Binding a glycine-rich tail and its charged rim in an HMA domain

A stretch of proline and glycine gives an antibody few side chains to grip, so recognition must rely on exposed backbone and shallow packing surfaces. The target, a bacterial HMA domain-containing protein, posed this problem at its C-terminal tail, which lay beside strands and a helix bearing both charges. The structures and all effects on binding described here were computed rather than measured.

Target sequence: MEQSKIVLLEVGGMSCGGCSANVKRILDSRPGVEYSSVDLSGGRAEVGYRPAETGPEALAAALARAGYAASVPPGGGAV

Starting antibody Fv: VH: QVQLVESGGGVVQPGRSLRLSCAASGFAGTPGYQHWIRQSPGKGLEWVAIILGSGKRAYYADSVKGRFTISRDNSKNTLYLQMNSLRAEDTAVYYCAKYFFVLGGIPQVYNVWGQGTTVTVSS VL: DIQMTQSPSTLSTSVGDRVTITCRASQSVYSYLAWYQQKPGKAPKLLIYKASNLQSGVPSRFSGSGSGTEFTLTISSLQPDDFATYYCQQEYDGITFGQGTKLEIK

Numbering is sequential along each chain, with the target's tail spanning S71 to V79. Antibody residues are marked heavy or light, and the parent is the best design at the time.

The first design changed heavy Y to Q at position 33 and R to Y at 57, with light Y to F at 32 and Y to R at 92. Predicted binding was far weaker. In the parent, heavy Y33 had packed against target L8 and the tail, while heavy R57 paired with target E46. No reliable pose emerged to show which change mattered.

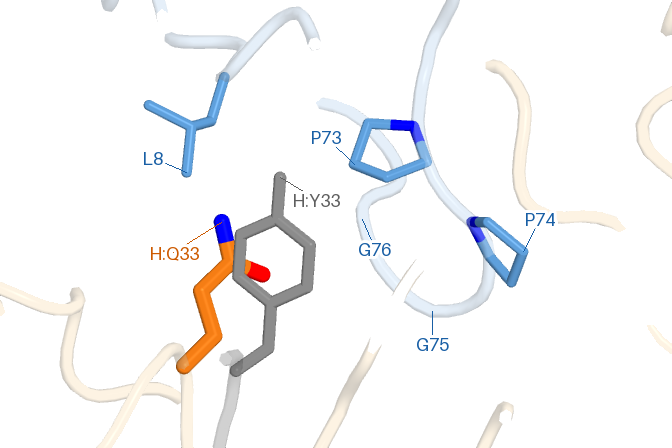
Heavy Y to Q at 33, overlaid on the parent pose near target L8 and P73 to G76, with the old side chain gray, the new orange and the target blue. The close-ups each come from a single predicted structure, whose polar contacts are dashed; a bond that most other predictions lack is treated as absent in the text.

Heavy P to D at position 31 and Y to W at 99 came with light Y to L at 30 and D to S at 93. The calculation disfavored this set. Its placement was uncertain, but serine could not preserve the salt bridge from light D93 to target K5.

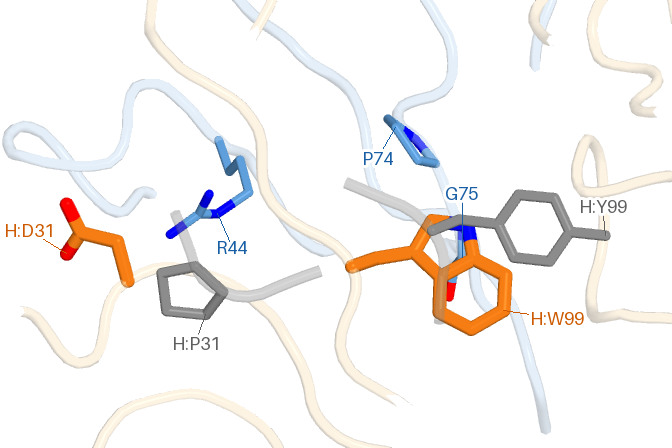
Heavy Y to W at 99 and P to D at 31, with target R44, P74 and G75.

Heavy H to L at position 35, with light Y to K at 30, K to L at 50 and Y to Q at 92, was predicted to impair binding greatly. Heavy H35 had hydrogen-bonded to target G75, and light K50 to target S71 and V72. Leucine side chains cannot make such bonds, a plausible cost, although the new contacts were unresolved.

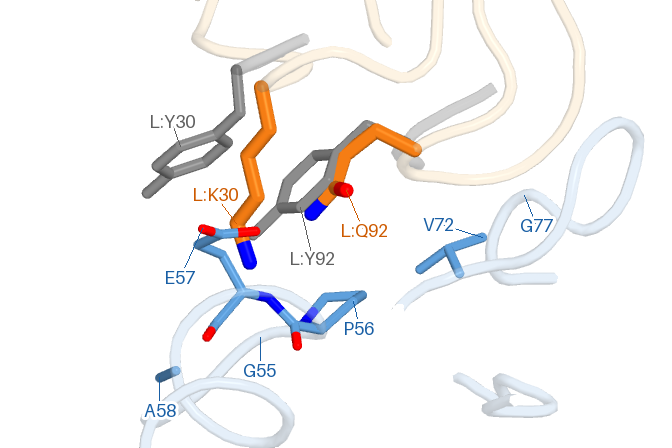
Light Y to Q at 92 and Y to K at 30, overlaid near target P56 and E57.

The next design combined heavy Y to G at position 33 and Y to W at 99 with light Y to D at 32 and G to S at 94. It was expected to be a much weaker binder. It could not be placed confidently, but it lacked the rings that had rested against target L8 and V72.

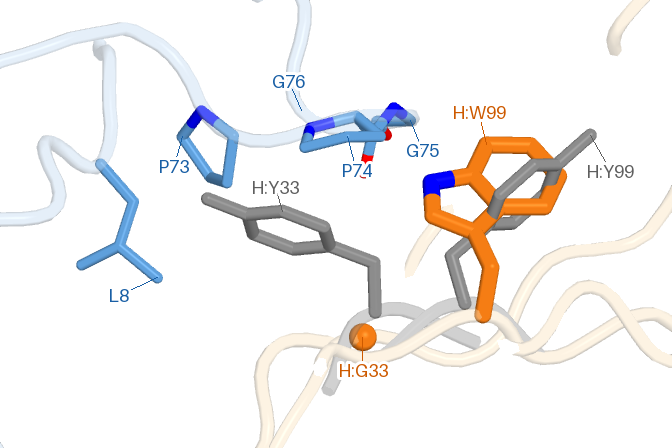
Heavy Y to G at 33 and Y to W at 99, overlaid near target L8 and P73 to G76.

With heavy T to D at position 30, P to D at 31 and Y to R at 99, plus light Y to V at 32, predicted binding was much weaker. Heavy Y99 had covered target P74 and G75, and light Y32 had hydrogen-bonded to target E57. Losing either tyrosine may have hurt, though no dependable pose confirmed this.

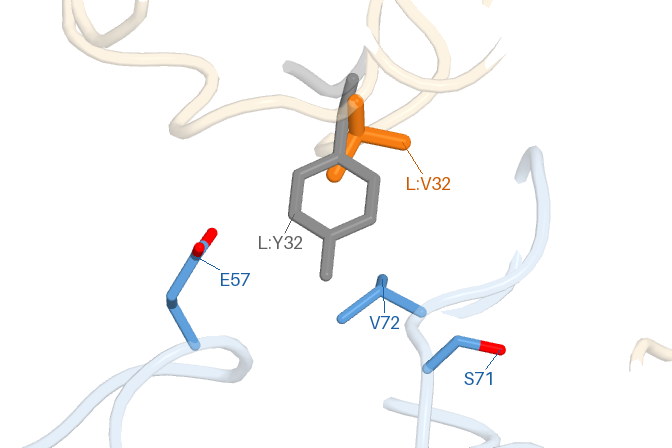
Light Y to V at 32, with target E57, S71 and V72.

Heavy P to F at position 31, I to N at 50, Y to E at 59 and V to N at 109 were together strongly disfavored by the calculation. Heavy Y59 had lain against target I6 and V79, and heavy V109 against target P74. Polar replacements probably suited these nonpolar surfaces poorly, but their arrangement remained unclear.

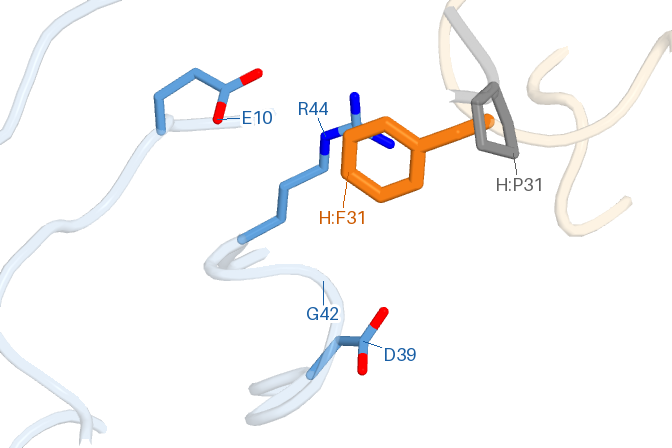
Heavy P to F at 31, overlaid near target E10, D39, G42 and R44.

Pairing heavy Y to T at position 33 with light Y to R at 92 was predicted to impair binding severely. Each tyrosine had combined ring packing with a hydrogen bond to the target backbone, at L8 and E57 respectively. Without a trustworthy pose, the two effects could not be separated.

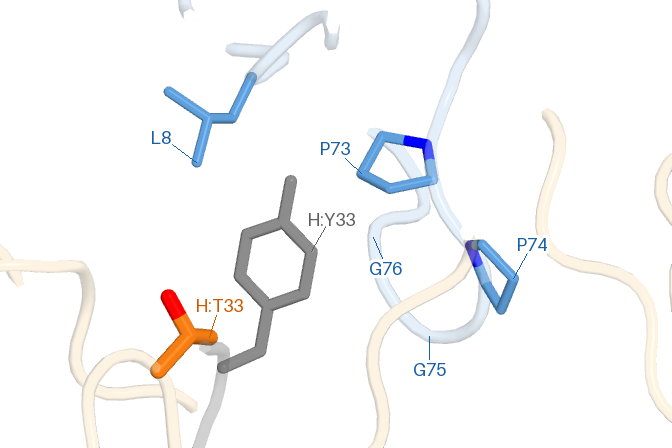
Heavy Y to T at 33, overlaid near target L8 and P73 to G76.

Heavy P to S at position 31, Y to H at 59 and F to L at 101 accompanied light Y to W at 92. Predicted binding was far weaker. The geometry was unsettled, but retaining rings at heavy 59 and light 92, formerly against target I6 and P56 respectively, did not protect this combination.

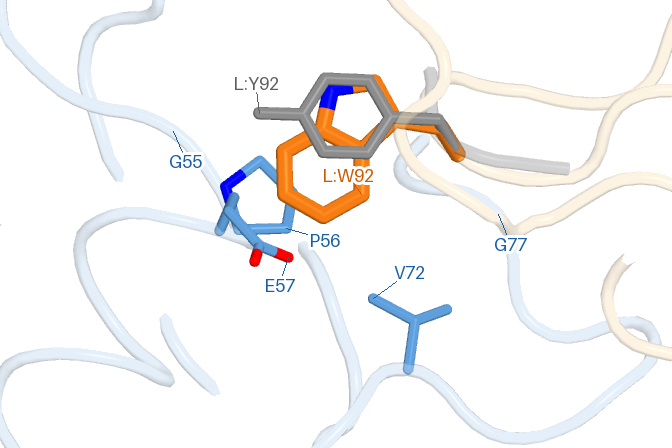
Light Y to W at 92, overlaid near target P56, E57 and V72.

Heavy R to D at position 57 and light Y to N at framework position 49 gave a design expected to bind much more weakly. Light Y49 had only grazed target P74, whereas heavy R57 had engaged target Y35 and E46. Charge reversal beside that glutamate seemed the likelier cause, though no firm pose supported the inference.

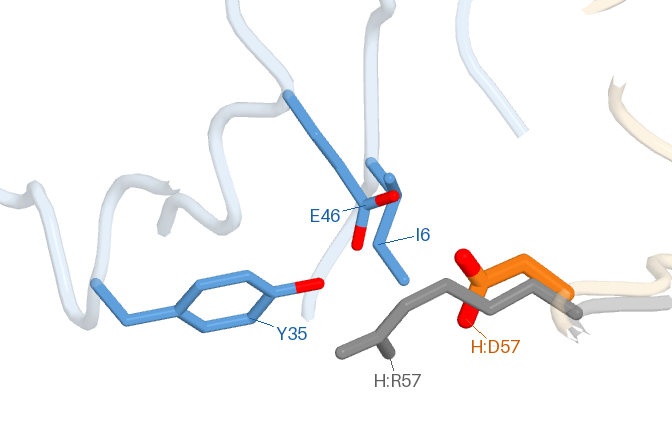
Heavy R to D at 57, overlaid near target I6, Y35 and E46.

Heavy P to D at position 31 was then joined by light S to Y at 31, E to S at 91 and G to R at 94. The calculation disfavored the result. Light E91 and G94 had held the target backbone at G75, G77 and A78. That fit may have been disturbed, but the new contacts could not be assigned.

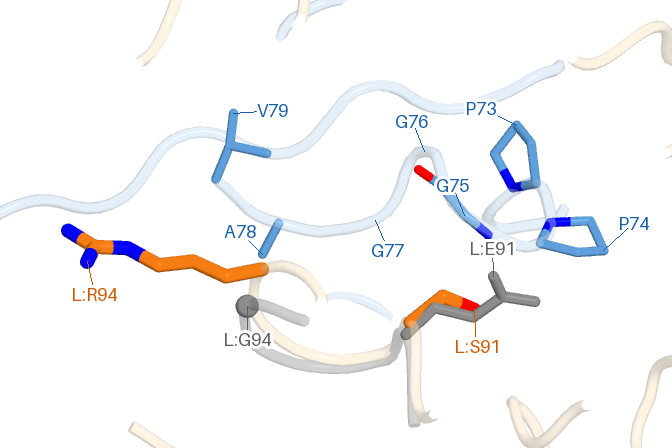
Light E to S at 91 and G to R at 94, along target P73 to V79.

Changing light Y to F at position 32 and K to Y at 50 weakened predicted binding sharply. Phenylalanine lacked the hydroxyl that had reached target E57, and tyrosine replaced the amine that had bonded to target S71 and V72. With the pose in doubt, either could have been responsible.

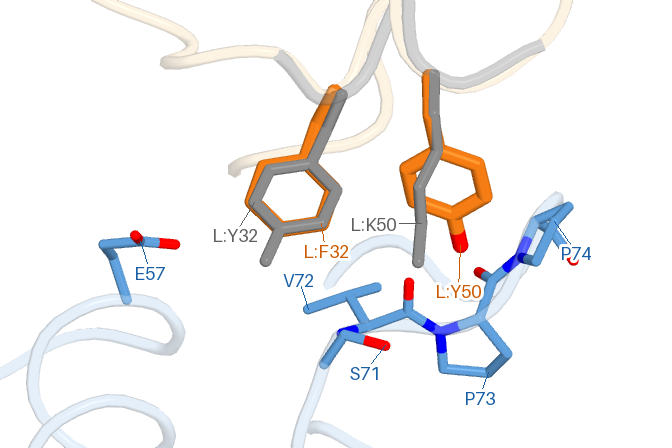
Light Y to F at 32 and K to Y at 50, overlaid near target E57, S71 and V72.

Light Y to T at position 30 and Y to D at 32 were heavily disfavored by the calculation. Both tyrosines had contacted target E57. The model offered no reliable placement, but lost packing and repulsion between carboxylates were reasonable explanations.

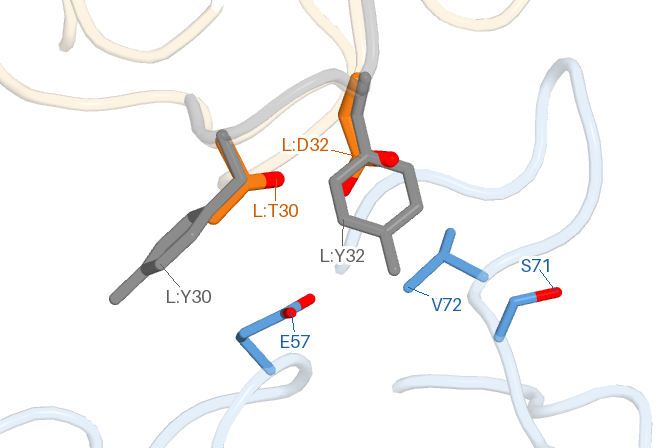
Light Y to D at 32 and Y to T at 30, overlaid near target E57, S71 and V72.

Heavy G to P at position 104 and light I to Y at 95 were together predicted to improve binding. Light I95 had simply packed against target G75. The tyrosine lay along target G75, G77 and V79 and hydrogen-bonded to the backbone of both glycines, although light E91 lost its backbone bond to target G77. Heavy 104 made no persistent contact before or after, so the tyrosine was the likelier contributor. Both changes passed into the new parent.

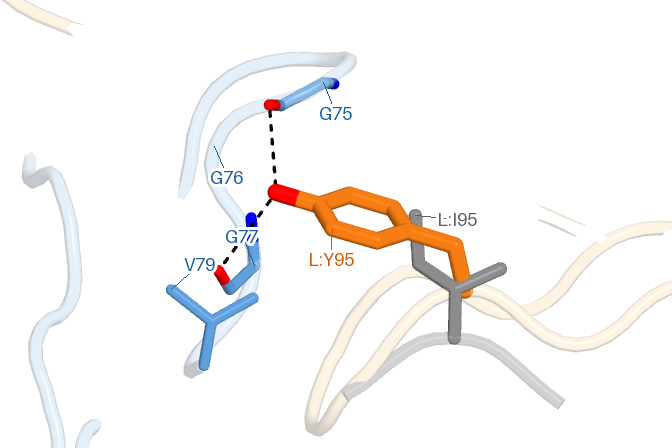
Light I to Y at 95, with target G75, G76, G77 and V79.

On this parent, heavy G to R at position 55 and A to K at 58 made predicted binding far weaker. Neither original residue had touched the target consistently, and the variant had no credible pose, so contacts did not explain the result.

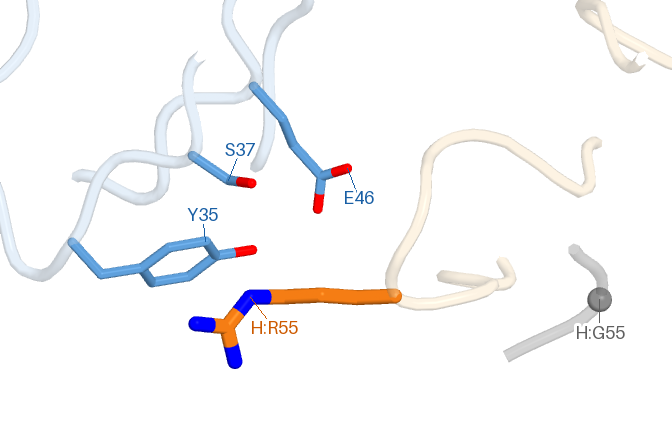
Heavy G to R at 55, overlaid near target Y35, S37 and E46.

Heavy P to D at position 31, G to R at 55, I to S at 106 and P to G at 107 were favored by the calculation, and all were kept. Heavy P31 had no stable contact in this parent, whereas the aspartate formed a salt bridge with target R44. Heavy R55 only brushed target Y35 and E46, and heavy 106 and 107 remained without lasting contacts. Elsewhere, light Y32 regained its hydrogen bond to target E57. The salt bridge plausibly helped, but heavy D31 and R55 had each appeared in disfavored combinations, and neither was tested alone.

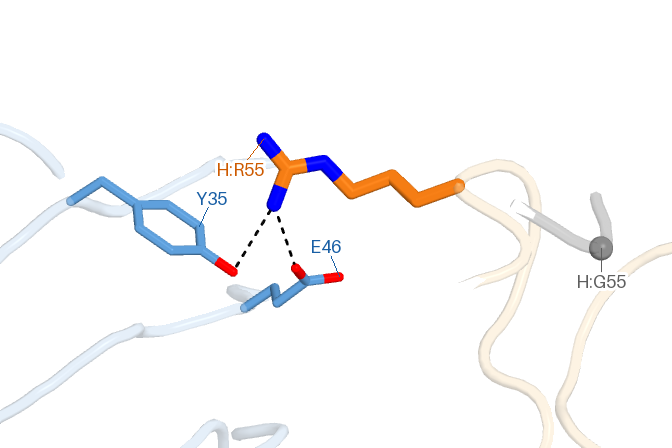
Heavy G to R at 55 near target Y35 and E46, with the parent laid onto the new pose.

This design was the best overall, with predicted binding far stronger than at the start and an interface modelled with moderate confidence.

Final sequence: VH: QVQLVESGGGVVQPGRSLRLSCAASGFAGTDGYQHWIRQSPGKGLEWVAIILGSRKRAYYADSVKGRFTISRDNSKNTLYLQMNSLRAEDTAVYYCAKYFFVLPGSGQVYNVWGQGTTVTVSS VL: DIQMTQSPSTLSTSVGDRVTITCRASQSVYSYLAWYQQKPGKAPKLLIYKASNLQSGVPSRFSGSGSGTEFTLTISSLQPDDFATYYCQQEYDGYTFGQGTKLEIK

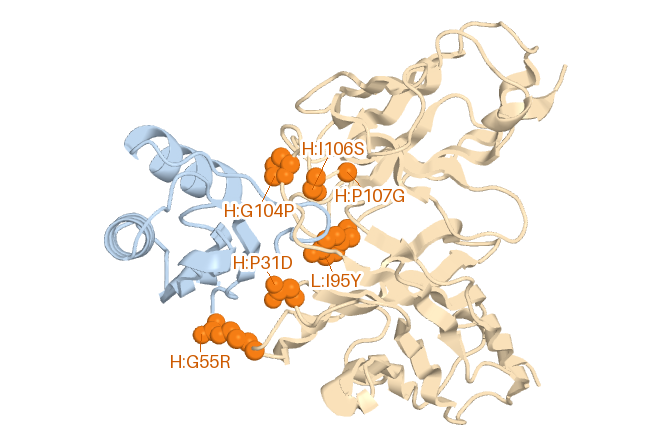
The final complex, with the target pale blue, the antibody pale orange and side chains differing from the start as orange spheres.

Overall, the predictions favored aromatic side chains laid along the target's tail, with polar groups able to reach its backbone. Tyrosines at heavy 33, heavy 99 and light 95 lined the tail, supported by hydrogen bonds from heavy H35 and light E91 and from the backbones of light Y92 and G94. Heavy Y59 covered target I6 and V79, heavy R57 bonded to target Y35, and light Y30, Y32 and Y92 surrounded target E57. At the rim, the favored design matched charges, setting heavy D31 against target R44, light K50 against target E10 and light D93 against target K5.

The calculation disfavored combinations that replaced contacting tyrosines, even with other rings, removed hydrogen-bonding side chains, or put acids near target E46 or E57. Because changes always came in groups, these preferences remain inferences at any single position. The predictions favored keeping the existing aromatic contacts while adding backbone recognition and complementary charge where contact was sparse.